# Fitting a minibinder to the strand edge of a UspA domain

An exposed β-strand offers backbone hydrogen bonds to almost any strand that can lie beside it, so recognition depends on the surrounding side chains. On the UspA domain protein from Halobacteria, such a strand runs between helices rich in glutamate, with arginines and small nonpolar patches close by. A partner has to satisfy the backbone, cover those patches and accommodate both kinds of charge.

Target sequence: MTDLLQRTLVPVKNSDDAIATCTALADYLDGDTKLVAILHVAEQTEGYMDHASPEALRERANELFALCGKQLDESLPVRTELRFGTDVVEEIAEAAVELDVDAIVFRPCSERRLTDLLSGDAERRLLRNAPCPVVTLSDDGGVSEVSA

Starting minibinder, 94 residues: HEEEEEEDEKVQLVITAEDKKGRIQKVHIRRKNAPLSDKIDFALKFLGPVPSDIVEKIRNIAEGEPVRFRQNVPGLGPARTEVRRERLPEEEEN

Structure prediction before any mutation:
């Protein structure tokens, strides 16, 4: 496997994404893995989100993290991060720096899109601003670095 | 007046919980449009029931003086929890 997967940041938005991405990633992880950081960003905009209680948001995030954990071997160094922010791209980029990850990992929902978690403009901003490689996991067992 | 709100907007609360196996959950409460008191209230609701002396310490939280305690963290189990007040990174124009 490439050295790009020793320390990974894995953004997840919902249950389907969490399962698909972590299932695919598990095939590339082993005893040399140093960090798997699962990141969920709860967007906090005045006109955009329900005013869910902090407890409900915690429970939802914990459900996502548990689903990711079920796909990954218990011996792996998994860390979970929940961020309450207004700009998902900024939160992903800052987490990548803070955690000193080798790569930000996605499982593409289509050939044209890195993820359905981000708008096309947000996806371009991430690729332009990412502090490290962005990689995709394919169905045929490949890891591909995405170029700006 | 205006400086008070700007100062609060540059602060986040970070909750870190670590279990006995070294697994870590980290929560960042940034909420840039909220005063510090609202961020503290949000954090206390997020944490759930904690002893009243811990509540008092969190309400008076200072930069560089984290509040530490033990709790059973949903999704993680028994854990050592830390609440820390941090400055946000400087905002860029673009």

All structures and outcomes described here are model predictions, and none has been tested by experiment.

In the starting model, the binder's second strand paired with target residues T80, L82 and F84. Its second helix placed F42, K45 and F46 against target P54, while loop residues R30 and K32 reached target glutamates. Every mutation below was made in the binder, and each mutant was compared with its parent, the best design up to that point.

## V27→F/F46→N

The V27→F/F46→N mutant was predicted to have lower affinity than the parent. Strand residue V27 and helix residue F46 had both rested on target L82 and F84, with F46 also touching P54 and R58. Enlarging one and making the other polar may have spoiled this nonpolar cluster, but the mutant could not be placed reliably on the target.

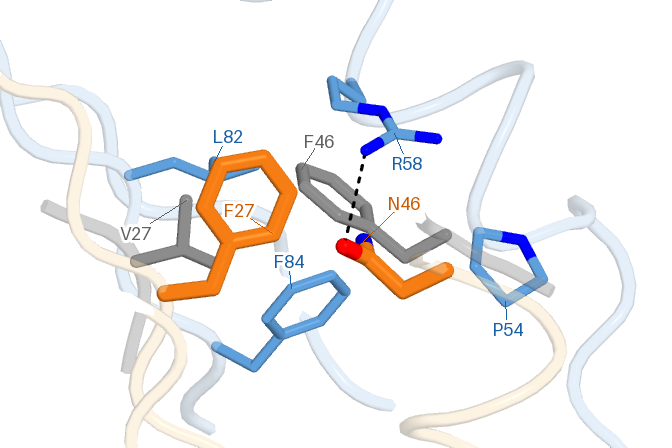
F46→N and V27→F are shown near target P54, R58, L82 and F84, with old side chains gray, new ones orange and target residues blue. Each close-up shows one of several predicted models, with close polar atoms joined by dashes; the text follows the consensus of the predictions, so the two can differ.

## I24→V/Q25→R

As a partner for the target, I24→V/Q25→R was presumably inferior to the parent. In the pairing strand, I24 had lain against target R79 and bonded to the T80 backbone, while Q25 only grazed target N62 and T80. The mutations shortened one side chain and charged the other. No dependable binding geometry emerged, leaving the cause open.

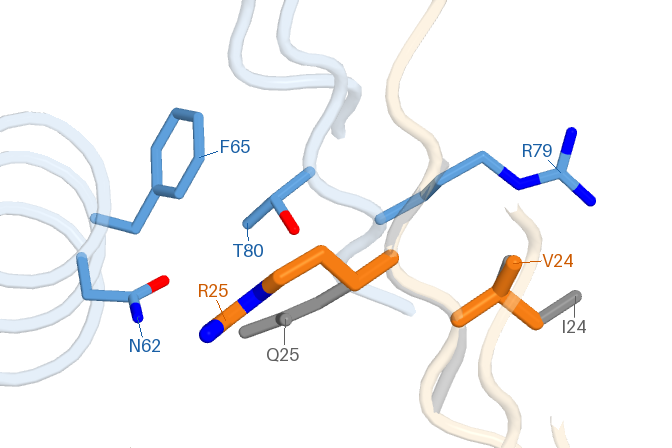
Q25→R and I24→V, laid onto the parent's pose, are shown with target N62, F65, R79 and T80.

## Q25→L/R31→H

With Q25→L/R31→H, predicted binding suffered. Both original residues were peripheral, with Q25 brushing target N62 and T80 and loop residue R31 brushing target Q44 and F84. Such faint contacts did not explain the loss, and the mutant's position was uncertain. The starting design remained the parent.

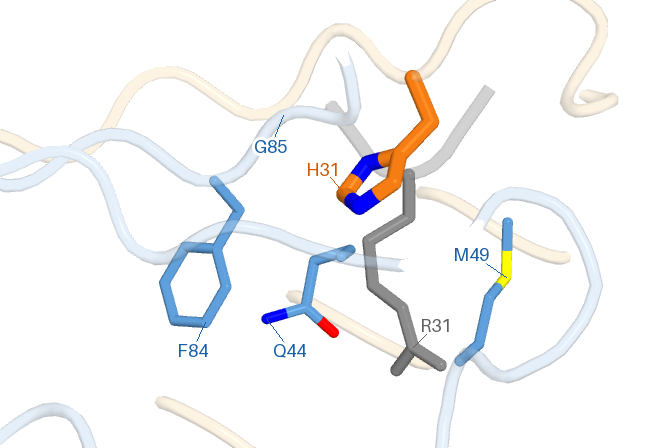
R31→H is shown with target Q44, M49, F84 and G85.

## H28→V

The H28→V mutant was expected to bind far more tightly than the parent. Valine gave up the histidine's hydrogen bond to target E81 but kept the backbone bonds to L82 and F84 and the packing against R83. Nearby, binder K26 gained a salt bridge to target E98, and binder R30 gained one to target E90.

Valine branches at its β-carbon and favors an extended backbone, so it plausibly steadied the pairing strand, a benefit that would have outweighed the lost polar contact. This mutant became the parent.

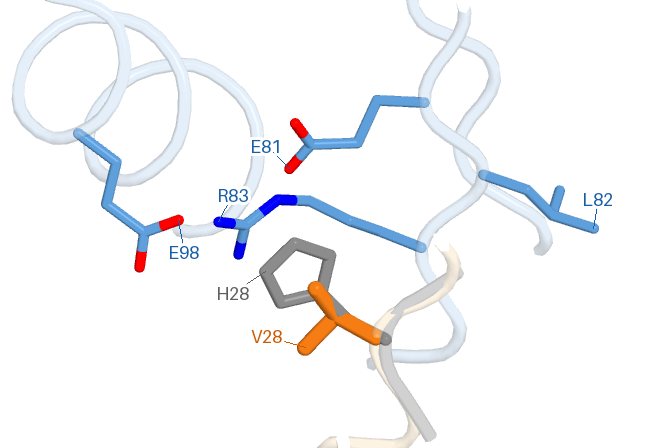
H28→V is shown with target E81, L82, R83 and E98.

## K26→R/K45→R

K26→R/K45→R was predicted to enhance affinity. In the strand, R26 kept the lysine's salt bridge to target E98 and added one to E81, although it now lay near the positive target R83 instead of R79. In the helix, R45 still covered target P54 and also paired with E55.

Arginine's long reach and broad guanidinium group probably suited these scattered carboxylates. The separate contributions were unknown, and both mutations were carried forward.

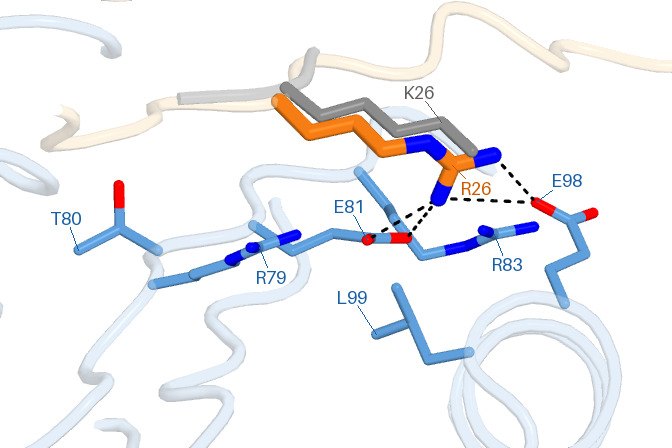
K26→R is shown with target R79, T80, E81, R83, E98 and L99.

## V27→I/V28→Y

In the model, V27→I/V28→Y made the binder far inferior to its parent. V27 had contacted target L82 and F84, and V28 had lain against R83 while bonding to the target backbone. Extra bulk at adjacent positions, on opposite faces of the strand, may have hindered pairing, though no trustworthy arrangement of the complex was found.

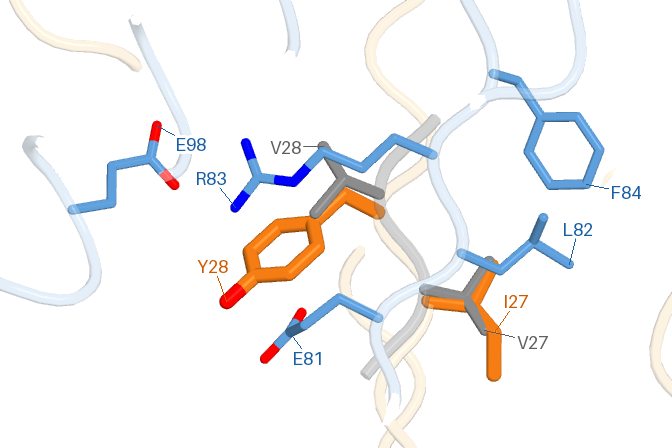
V28→Y and V27→I are shown with target E81, L82, R83, F84 and E98.

## F42→I/R45→Y

Computed binding fell sharply with F42→I/R45→Y. Both positions lie in the second helix. Unlike the phenylalanine, I42 missed target P54, touching M49 and F84 instead. Y45 stayed on P54 but could not form the salt bridge to E55. Binder V27 also shifted from target F84 toward R58. Poorer nonpolar coverage, the lost charge or both could have been responsible.

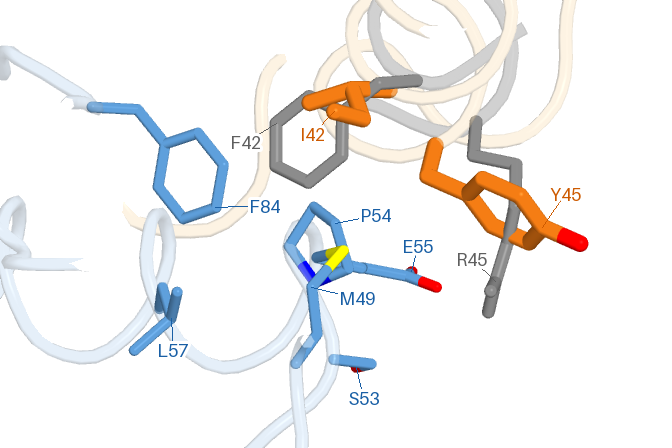
F42→I and R45→Y are shown with target M49, S53, P54, E55, L57 and F84.

## V28→Y/R45→K

The V28→Y/R45→K mutant was expected to bind far less tightly than the parent. Tyrosine hydrogen-bonded to target E81, much as histidine had, but positions 28 and 30 both lost their backbone bonds to target F84. Binder R26 lost its salt bridge to target E98, and K45 touched target P54 without pairing with E55. The ring may have pried the end of the strand loose, although the lysine could have shared in the loss.

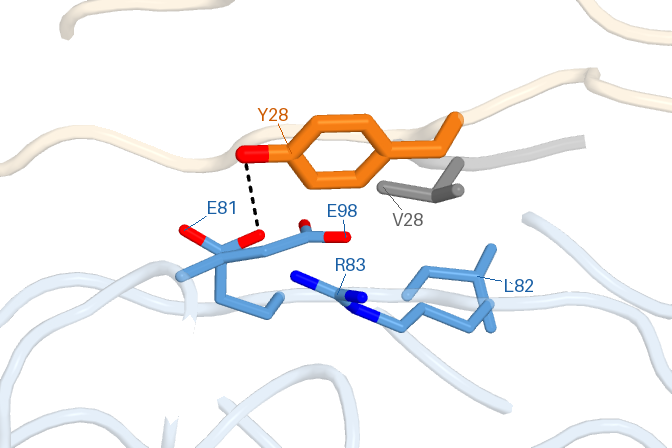
V28→Y is shown with target E81, L82, R83 and E98.

## F46→V/P89→E

F46→V/P89→E was predicted to raise affinity. The smaller V46 still packed against target P54, R58 and F84, while giving up L82 and a backbone hydrogen bond to R58. That target arginine now hydrogen-bonded to binder Q25 and lay against binder V27, suggesting that removing the ring let it settle toward the strand.

Binder R30 lost its salt bridge to target E91 but also moved away from the like charge of R83. In a distant loop, P89 had scarcely reached target E94, and E89 made no lasting contact. Both mutations passed into the new parent.

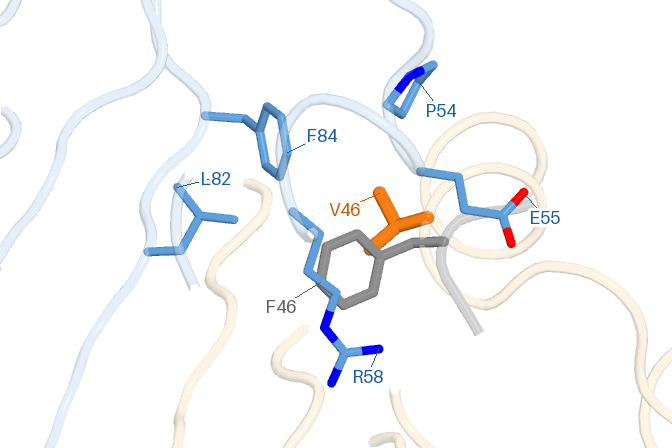
F46→V is shown with target P54, E55, R58, L82 and F84.

## I24→E/V46→F

I24→E/V46→F was presumably a far poorer binder than the parent. E24 replaced nonpolar packing on target R79 with a salt bridge. F46 recovered its old contacts, but binder Q25 lost its hydrogen bonds to target R58 and N62, and binder V27 left R58. An exposed ion pair competes with water, which may be why the new one failed to compensate.

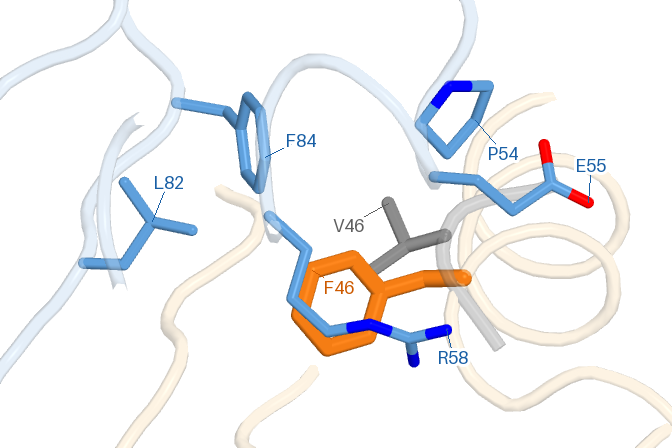
V46→F is shown with target P54, E55, R58, L82 and F84.

## Q25→Y/V73→A

For Q25→Y/V73→A, modelled binding weakened. Y25 lay against target F65 in place of the glutamine's hydrogen bonds to R58 and N62. In the third strand, V73 had packed on target R58, whereas A73 made no persistent contact. Both mutations thus withdrew partners from R58, and the new aromatic contact apparently did not make up for them.

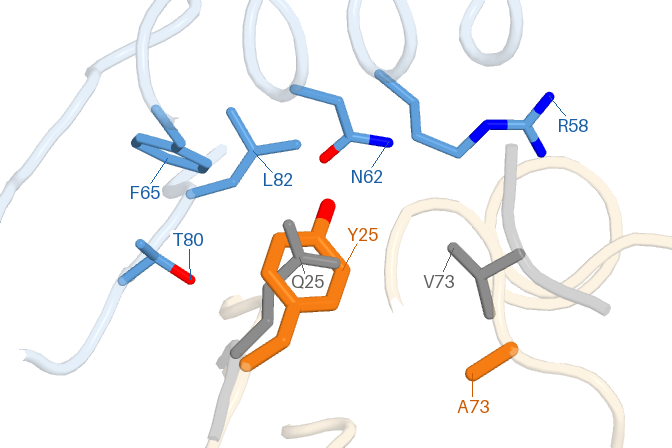
Q25→Y and V73→A are shown with target R58, N62, F65, T80 and L82.

## A34→V/V46→F

The A34→V/V46→F mutant was expected to bind less tightly than the parent. Loop position 34 had no stable contact with the target as either residue. F46 again reached target L82, and again binder Q25 lost its hydrogen bonds and V27 its contact with target R58. The changes at the interface therefore pointed toward the phenylalanine.

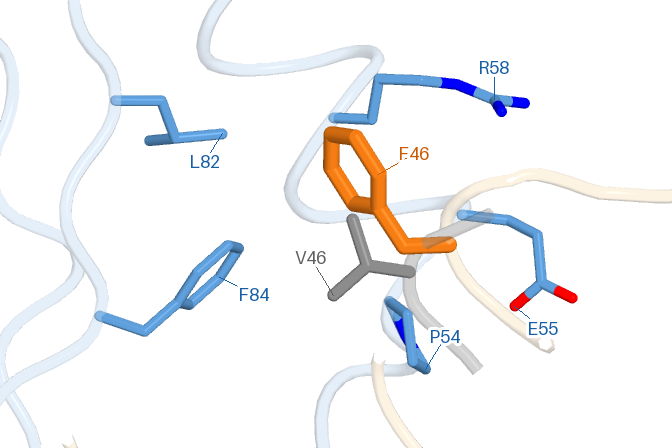
V46→F is shown with target P54, E55, R58, L82 and F84.

## V46→F

V46→F alone was predicted to lower affinity. The ring regained target L82 and the main chain bonded to R58, but binder Q25 released target R58 and N62, and binder V27 no longer touched R58.

Because E89 was retained, this mutant isolated position 46 and supported valine's role in the earlier gain. A larger side chain can add contacts of its own while apparently costing its neighbors better ones.

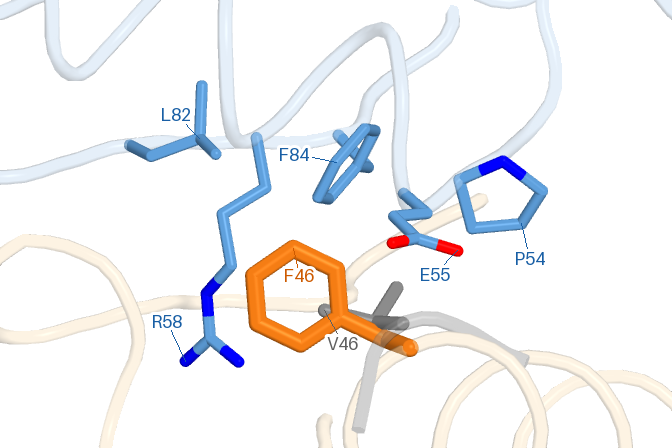
V46→F is shown with target P54, E55, R58, L82 and F84.

## Q25→M/V46→F

By prediction, Q25→M/V46→F left the binder far inferior to the parent. Methionine lacks the amide that had bonded to target R58 and N62, and it only skimmed N62, F65 and T80. F46 touched target L82 but missed P54, while binder V27 and V73 both lost target R58. The loss exceeded that of V46→F alone, suggesting that glutamine was useful even alongside the phenylalanine.

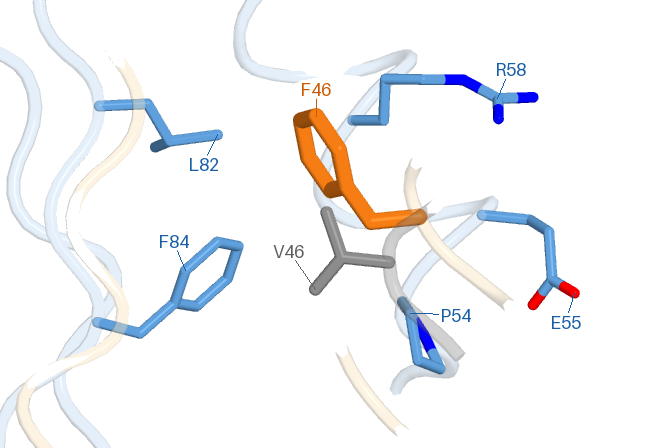
V46→F is shown with target P54, E55, R58, L82 and F84.

## V46→S

With V46→S, predicted binding declined. Serine kept contact with target P54 but not R58 or F84, and binder V73 also slipped off R58. Shrinking this side chain evidently had a limit: serine was probably too small and polar for a space that phenylalanine crowded and valine filled.

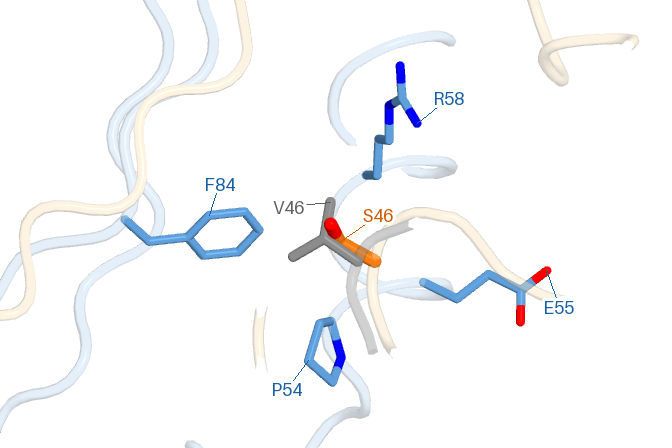
V46→S is shown with target P54, E55, R58 and F84.

## R26→E/L47→F

The R26→E/L47→F mutant was expected to bind much more weakly than the parent. E26 kept its backbone bonds and paired with target R79, but it forfeited the salt bridges to E81 and E98 and placed a negative charge beside E81. Helix position 47 only grazed target R58 as either residue, although binder Q25 and V27 lost their hold on R58. Charge reversal was the likelier cause, but it was not tested alone.

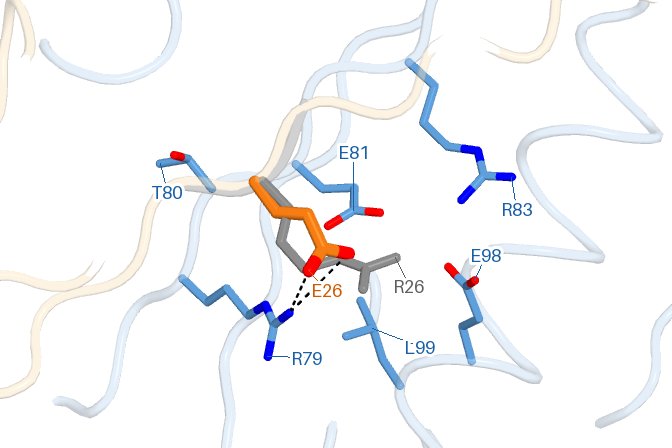
R26→E is shown with target R79, T80, E81, R83, E98 and L99.

## V28→A/I29→Q

V28→A/I29→Q was predicted to reduce affinity. A28 preserved the backbone bonds to target L82 and F84 but was too short to pack against E81 and R83. Q29 met target F84 more fully than isoleucine had. Both mutations removed β-branched residues, so a less stable strand may have added to the cost of the lost packing. The parent was retained.

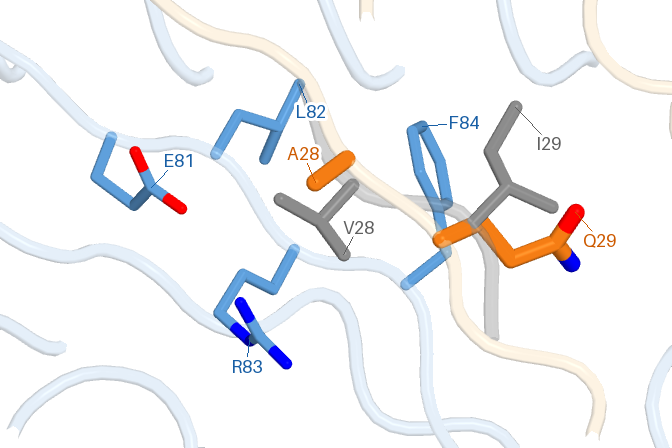
V28→A and I29→Q are shown with target E81, L82, R83 and F84.

## The final design

The best design carried K26→R/H28→V/K45→R/F46→V/P89→E. It was predicted to bind far better than the starting minibinder, with a well-defined interface.

Final sequence: HEEEEEEDEKVQLVITAEDKKGRIQRVVIRRKNAPLSDKIDFALRVLGPVPSDIVEKIRNIAEGEPVRFRQNVPGLGPARTEVRRERLEEEEEN

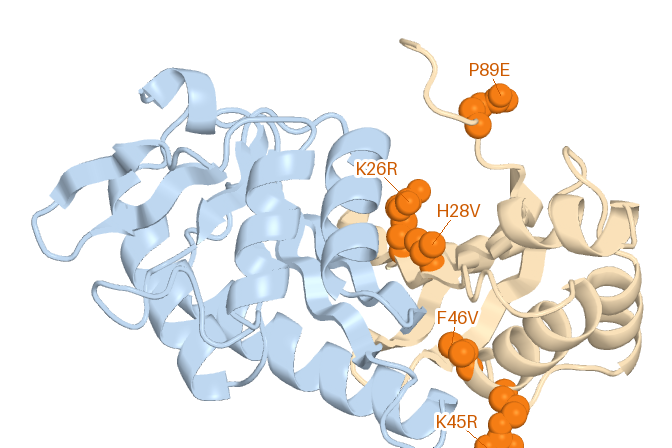
The whole final complex is shown with the target pale blue, the binder pale orange and side chains that differ from the start as orange spheres.

## What this target wants from a binder

The predictions favored a strand, binder residues 24 to 28, paired with the backbone of target T80, L82 and F84. Compact, β-branched valine served best at position 28, and I24 and V27 supplied nonpolar packing beside it. Position 25 favored glutamine, whose amide bonded to target R58 and N62.

Around the strand, the models favored positive side chains facing the target's glutamates: R26 for E81 and E98, R30 for E90 and E94, and K32 for E90. Over target P54, R58 and F84, they preferred a modest nonpolar residue at position 46, supported by F42, R45 and V73. The salt bridge from R45 to target E55 was absent from the final model and so appeared less dependable than its packing on P54.

The predictions argued against rings at positions 28 and 46, against trimming those positions to alanine or serine, and against glutamates at 24 or 26 facing target R79. Much of this evidence came from paired mutations, and the firmest preferences, each tested singly, were for valine at positions 28 and 46.